# Minibinder variants against a Desulfovibrionaceae response regulator receiver protein

Target sequence: MSKRILVVDCNTEERRSLCDVLSANGYQVTVTACTREGLDVIRTQKPDLVALEMDMPSPGGTIFYARMRRDPELRHTPVVVVSSVGPRPAALRKGVPVVQRPAATGVLLDTVSRAMAV

Starting binder sequence: QNFSLVEEIPFVLEDANGDPLYVTASFYKDESGTIGKLTLKFEAKDGKTETASEEFPISSLEESIKDFQ

Predicted complex (target, then binder):
């Protein structure tokens, strides 16, 4: 079974780019345009990794991250932040990988692969 | 805009170093009863704090509270 990745990002071009790269490299990708939609999907799909933009309307990524970590079934789910810029809470400064845009495809794929390693 | 506290849920997460990260989720509703608000306050072991807030339609308030209980 291929690994499932959920992309949560309000930017249409960023979502498409991540989806194209990750799908071409063997991942089953679901894309969502906002944190509310992301929450609906994550509750039913239980992805193997979340690729998360933090800088979305209405603080966005920080609250989404906290909701994941509160959920017993999701709190160990790997998160990779994929972002150009943006504030991050103290909990995300260490131990949560960041892929800063623009990023080479190889950097993205390596980061995602390492985050999924047990 | 005036917000009234509805519910406050403290909990502890583990940061990347295994240290406690203290979080308080505070839920509010506005005076008109049409807008809900969630504020997360994060407090690290060293006392540093950060906050994040989100507003949403009041119809989502009960579900949002349940997500943190």
């Amino acid at each position: 079974m291929s690994k499932r990745i959920l992309v949560v990002d309000c930017n249409t071009e960023e979502r498409r780019s991540l989806c194209d790269v990750l799908s071409a490299n063997g991942y089953q990708v679901t894309v969502t345009a906002c944190t509310r939609e992301g929450l609906d999907v994550i509750r039913t799909q239980k992805p193997d990794l979340v690729a998360l933009e933090m800088d979305m309307p209405s603080p966005g990524g920080t609250i989404f991250y906290a909701r994941m970590r509160r959920d017993p079934e999701l709190r160990h789910t790997p998160v990779v932040v994929v972002s150009s810029v943006g504030p991050r809470p103290a909990a995300l400064r260490k131990g949560v990988p960041v892929v800063q845009r623009p990023a080479a495809t190889g950097v993205l794929l390596d980061t995602v692969s390492r985050a999924m390693a047990v | 805009q005036n917000f009234s506290l509805v519910e406050e849920i403290p909990f502890v997460l583990e940061d990347a170093n295994g240290d406690p990260l203290y979080v308080t989720a505070s839920f509010y509703k506005d005076e008109s009863g049409t807008i809900g608000k969630l504020t997360l306050k994060f407090e690290a072991k060293d006392g540093k704090t950060e906050t994040a807030s989100e507003e949403f339609p009041i119809s989502s308030l009960e579900e949002s509270i349940k997500d943190f209980q």

All structures and binding effects here were computed, not measured, and may be mistaken.

1. E54Y+E63K, placed in the starting design as the first reference, was predicted to be unfavorable to binding. The binder lost acidic side chains on strand 4 and the helix. Neither design had a reliable pose, so contacts could not explain the result.

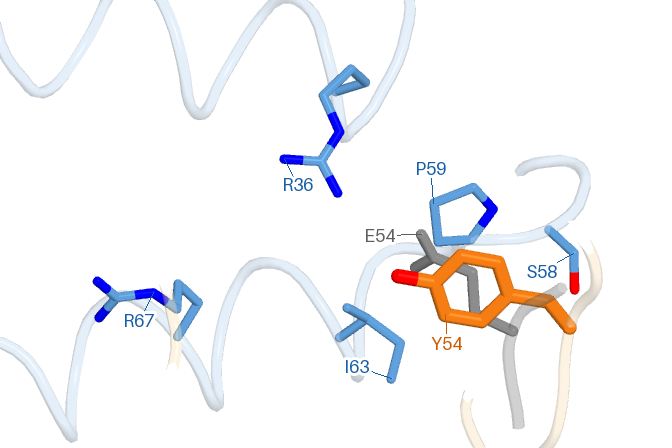
E54Y, with the old side chain gray, the new one orange, and target R36, S58, P59, I63 and R67 blue. Throughout, dashed lines are the polar contacts of just the one model drawn; a bond that most other predictions lack is treated as absent in the text.

2. With N17D+L38K+E50W, predicted affinity was lowered relative to the reference. The mutations added charges to a loop and strand 3 and a bulky aromatic ring to strand 4. Their placement against the target was uncertain.

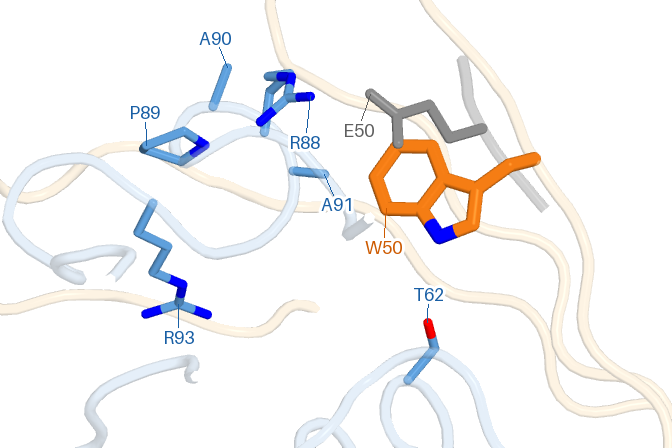
E50W with target T62, R88, P89, A90, A91 and R93.

3. Once I9Q+A52I+E54K was in the sequence, computed affinity was lower. Strand 1 traded a hydrophobic residue for an amide, while strand 4 took a branched side chain and a charge reversal. No dependable binding mode emerged.

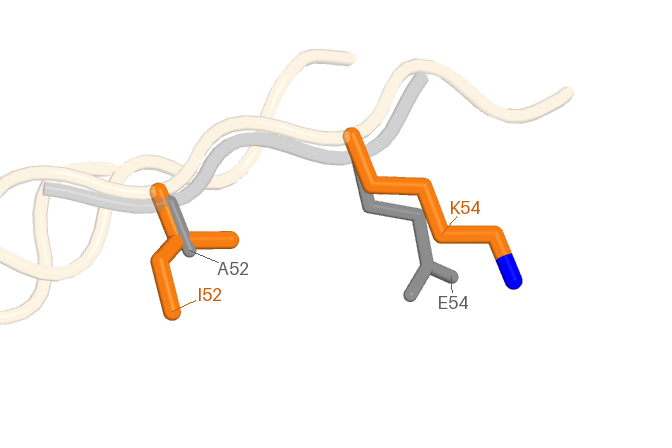
A52I+E54K, with the old binder laid onto the new pose and no target residue near enough to draw.

4. D19N+S64Q seemed inconsequential for predicted binding, and the reference was retained. Both mutations introduced neutral amides, on strand 2 and the helix respectively, and the binder's position remained unresolved.

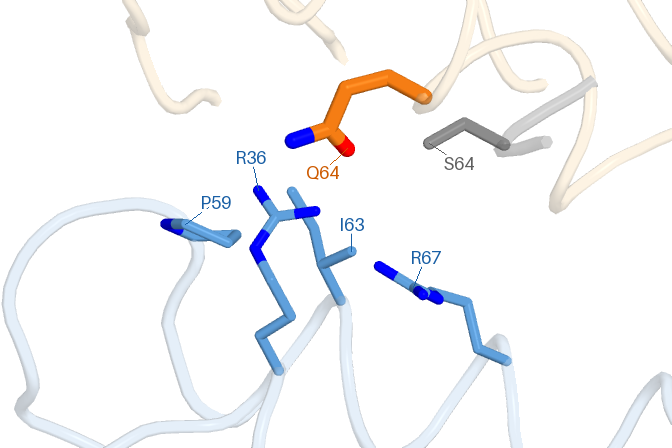
S64Q with target R36, P59, I63 and R67.

5. L38Y+E54F+F68E lowered modelled affinity relative to the reference. Strands 3 and 4 gained aromatic rings, while the helix exchanged one for a carboxylate. There were no trustworthy contacts to compare.

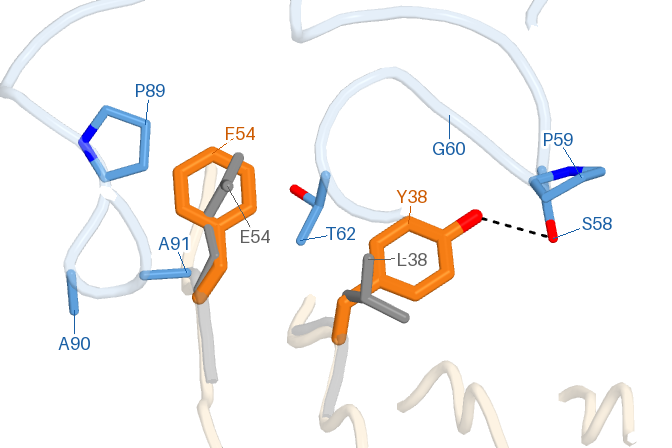
L38Y+E54F with target S58, P59, T62 and P89, the old binder overlaid on the new pose.

6. Once F11Q+E50V was introduced, affinity was predicted to be lower. Strand 1 lost an aromatic ring and strand 4 a negative charge. Valine generally suits strands, but this variant still had no well-defined place on the target.

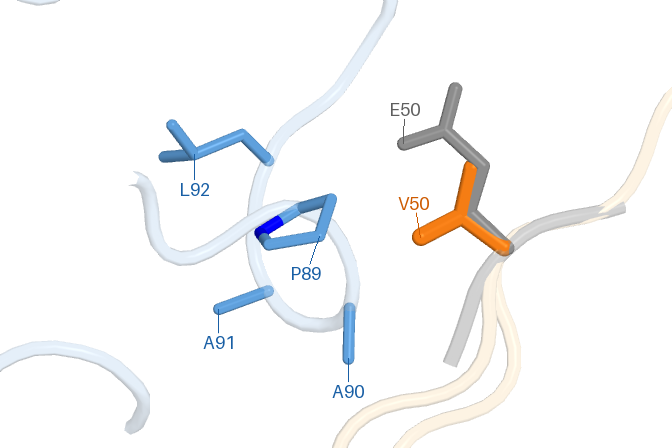
E50V with target P89, A90, A91 and L92, the old binder overlaid on the new pose.

7. L40F+E50L+D67E appeared unfavorable to computed binding. It enlarged a hydrophobic residue on strand 3, made a strand 4 site nonpolar and lengthened an acidic side chain on the helix. The pose was too uncertain to suggest a cause.

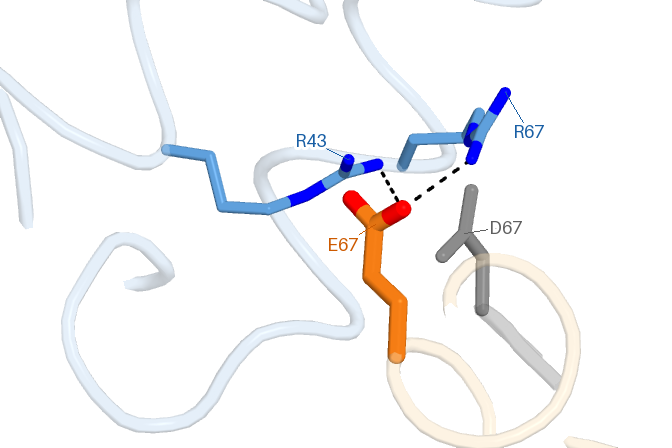
D67E with target R43 and R67.

8. With I9E+S64R+D67Q, expected affinity fell below that of the reference. Strand 1 became more acidic and the helix more positive, again without any reliably placed contacts.

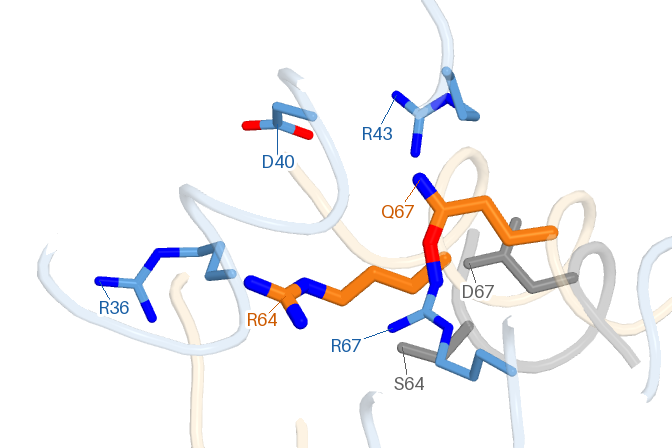
S64R+D67Q with target R36, D40, R43 and R67.

9. Once E50P+F68H was present, predicted affinity was lower. Proline lacks a backbone NH and may have disturbed strand 4, while histidine made the helix end more polar. The unresolved interface could not confirm either as the cause.

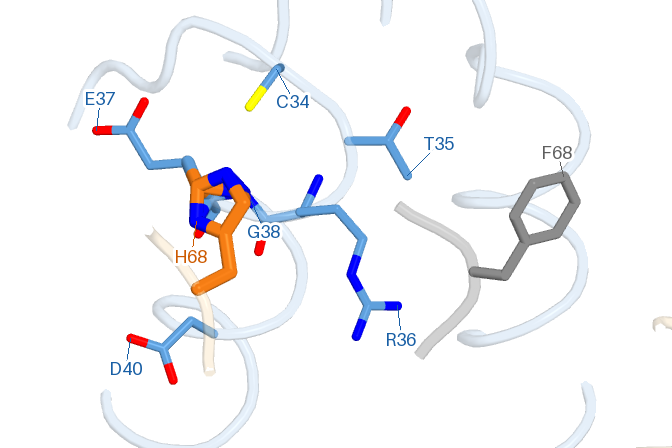
F68H with target T35, R36, E37 and D40, the old binder overlaid on the new pose.

10. E50L+F68I was modelled as unfavorable to binding. The same two binder positions now held aliphatic side chains in place of an acid and an aromatic ring, and the docking stayed ambiguous.

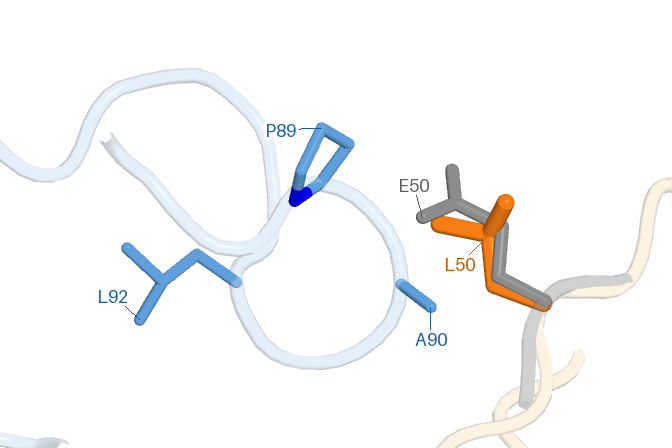
E50L with target P89, A90 and L92, the old binder overlaid on the new pose.

11. L21R+L38H lowered computed affinity relative to the reference, still the starting design. Leucines on strands 2 and 3 gave way to charged or polar residues, with no credible pose to show what they faced.

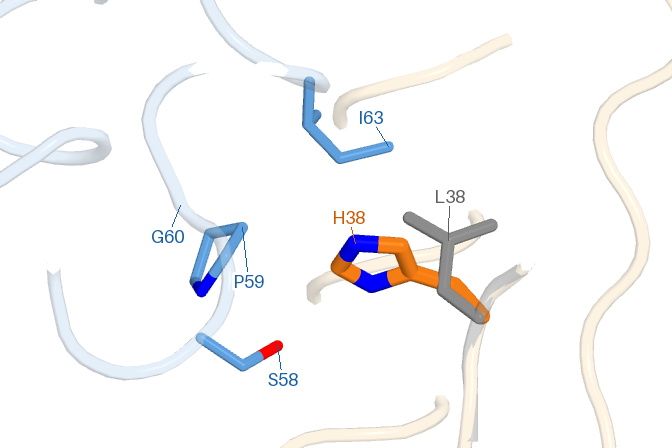
L38H with target S58, P59, G60 and I63, the old binder overlaid on the new pose.

12. Once A52H+S64E was in the sequence, predicted affinity was far higher, and this variant became the reference. The binder now had a defined pose, with H52 on strand 4 resting against target T62 and E64 on the helix against target P59. Histidine may have filled space that alanine could not, and glutamate may have suited the arginine-rich surroundings, but their contributions were not separated.

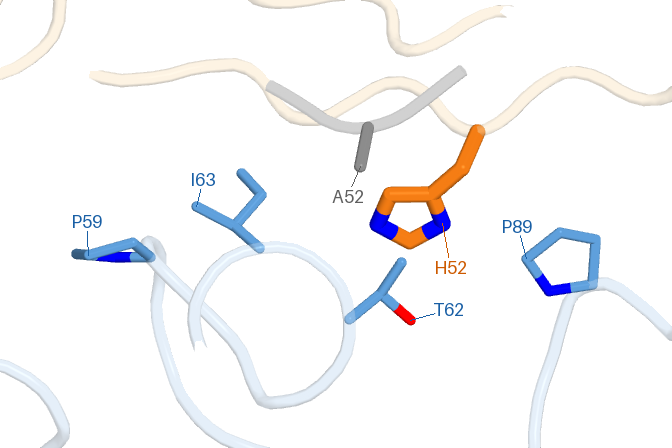
A52H with target P59, T62, I63 and P89.

13. L40A+D67E, placed in the new reference, seemed unfavorable to predicted binding. On strand 3, A40 still touched target I63, as leucine had. On the helix, D67 had formed a salt bridge with target R36 and leaned on target R67, whereas E67 paired with target R43. Binder L13 and F42 gained contact with target A66, but binder F42, E54 and F68 lost interactions with target P89, S58 and A66, respectively. The smaller hydrophobic residue or the longer acid may have shifted the fit across the interface.

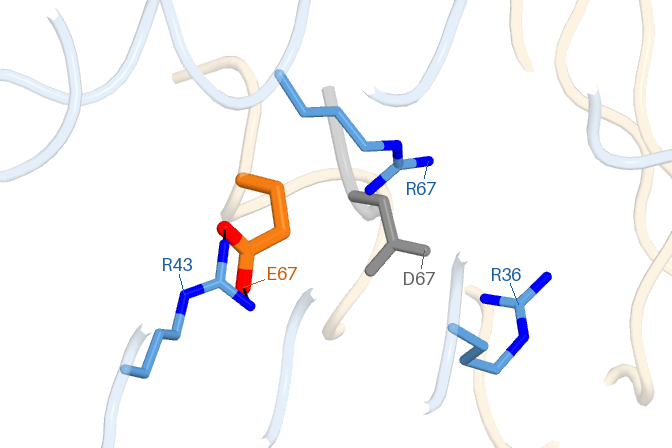
D67E with target R36, R43 and R67.

14. With L13M+E55I+F56V, modelled affinity was greatly raised, and all three mutations entered the reference. On strand 1, L13 had contacted target R69, while M13 also reached target Y65 and A66, plausibly because its longer, flexible chain could follow the helix surface. On strand 4, E55 had only grazed target S58, whereas I55 hydrogen-bonded to it through its backbone. V56, like F56, made only marginal contact. Binder D67 also gained a salt bridge with target R43. No single mutation could be credited.

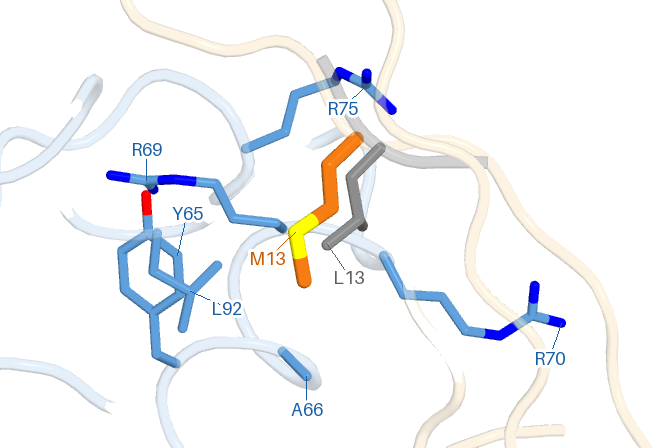
L13M with target Y65, A66, R69, R70, R75 and L92.

15. Once E14L+A16V was introduced, computed affinity was lower. On strand 1, E14 had skimmed target R75 and H76, while L14 lay against R75 and made backbone hydrogen bonds with target R69. In the loop, A16 had brushed target K94 and G95, while V16 sat on target G95 and V96. Binder M13 gained target R70, and binder F68 lost target A66. That loss may have mattered, but the mostly added contacts did not readily explain the decline.

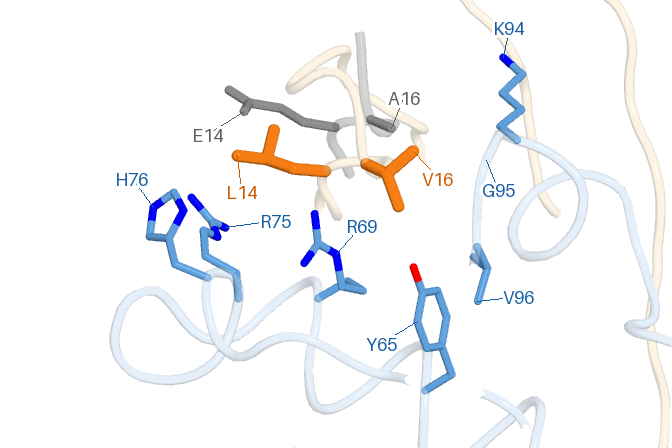
E14L+A16V with target R69, R75, H76, K94, G95 and V96.

16. K45P+S60D+F68D appeared unfavorable to modelled binding. Loop position 45 had no stable target contact before or after, and D60 gave a previously unengaged helix position a salt bridge with target R36. Binder F68 had covered target I63, A66, R67 and R70, whereas D68 reached only R70, with a salt bridge replacing a backbone hydrogen bond. Contacts appeared with target R69 and K94, but binder I55 lost its bond to target S58, and binder E64 lost target R36 and P59. The new charge pairs probably could not make up for the ring's broad packing.

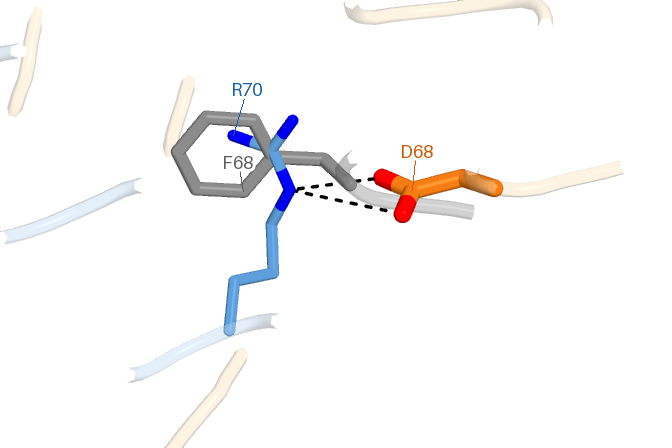
F68D with target R70, the old binder overlaid on the new pose.

17. I9W+E50V lowered expected affinity relative to the reference. On strand 1, W9 pressed against target R70, which I9 had scarcely reached, and binder V56 settled onto target P59. On strand 4, E50 had lain against target P89 and A90 and hydrogen-bonded to the backbone of target A90 and A91. V50 kept only the P89 contact. Its side chain cannot accept hydrogen bonds, a loss that may have outweighed the added packing.

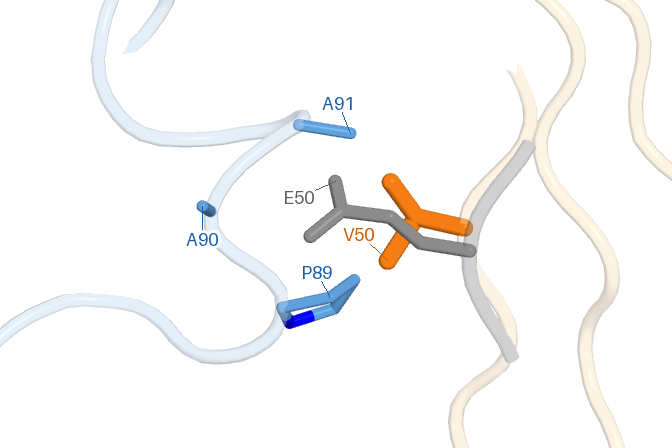
E50V with target P89, A90 and A91.

18. Once L38I+A44S was in the sequence, predicted affinity was higher, and both strand 3 mutations were kept. I38 contacted target I63 just as L38 had, and position 44 had no persistent target partner in either form. Binder V56 gained packing against target P59. Isoleucine's preference for strands may have helped, but the contacts offered little explanation.

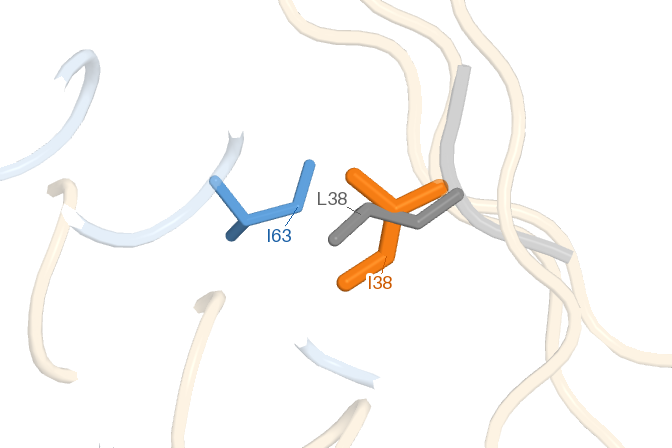
L38I with target I63.

The best design overall was variant 18, carrying L13M+L38I+A44S+A52H+E55I+F56V+S64E. It had a confidently modelled interface and was predicted to bind far better than the start.

Final binder sequence: QNFSLVEEIPFVMEDANGDPLYVTASFYKDESGTIGKITLKFESKDGKTETHSEIVPISSLEEEIKDFQ

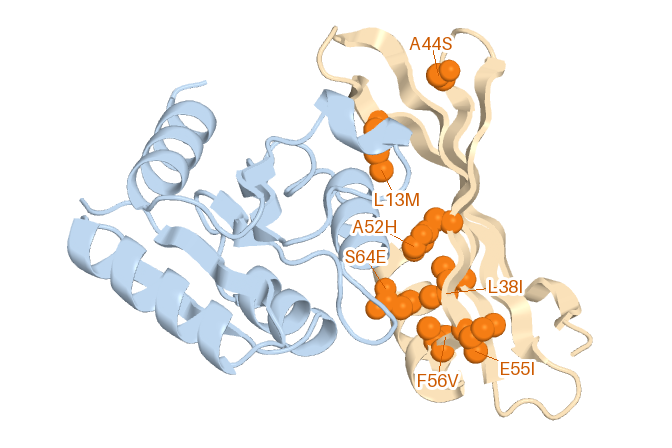
The whole final complex, with the target pale blue, the binder pale orange and side chains that differ from the start as orange spheres.

The predictions favored hydrophobic cover for the target helix spanning T62 to R70. This came from aromatic F11 and F68, flexible M13 and aliphatic I9, I38 and L40 on the binder, joined by the H52 ring against target T62. Binder L21 and F42 extended the nonpolar surface to target P89, A91 and L92.

They also favored acids in two regions. On the binder helix, E63, E64 and D67 paired with target R36, and D67 also with target R43. On strand 4, E50 hydrogen-bonded to the backbone of target A90 and A91, and E54 to target S58 and the G60 backbone. The backbone of binder I55 and the compact V56 also engaged that S58 loop.

Variants that replaced binder E50, E54, D67 or F68, or put lysine, histidine or tyrosine at position 38, were all predicted to bind less well, although each carried other mutations too. On balance, the predictions favored keeping those acids and the broad hydrophobic packing over trading them for extra salt bridges or contacts at the edge of the site.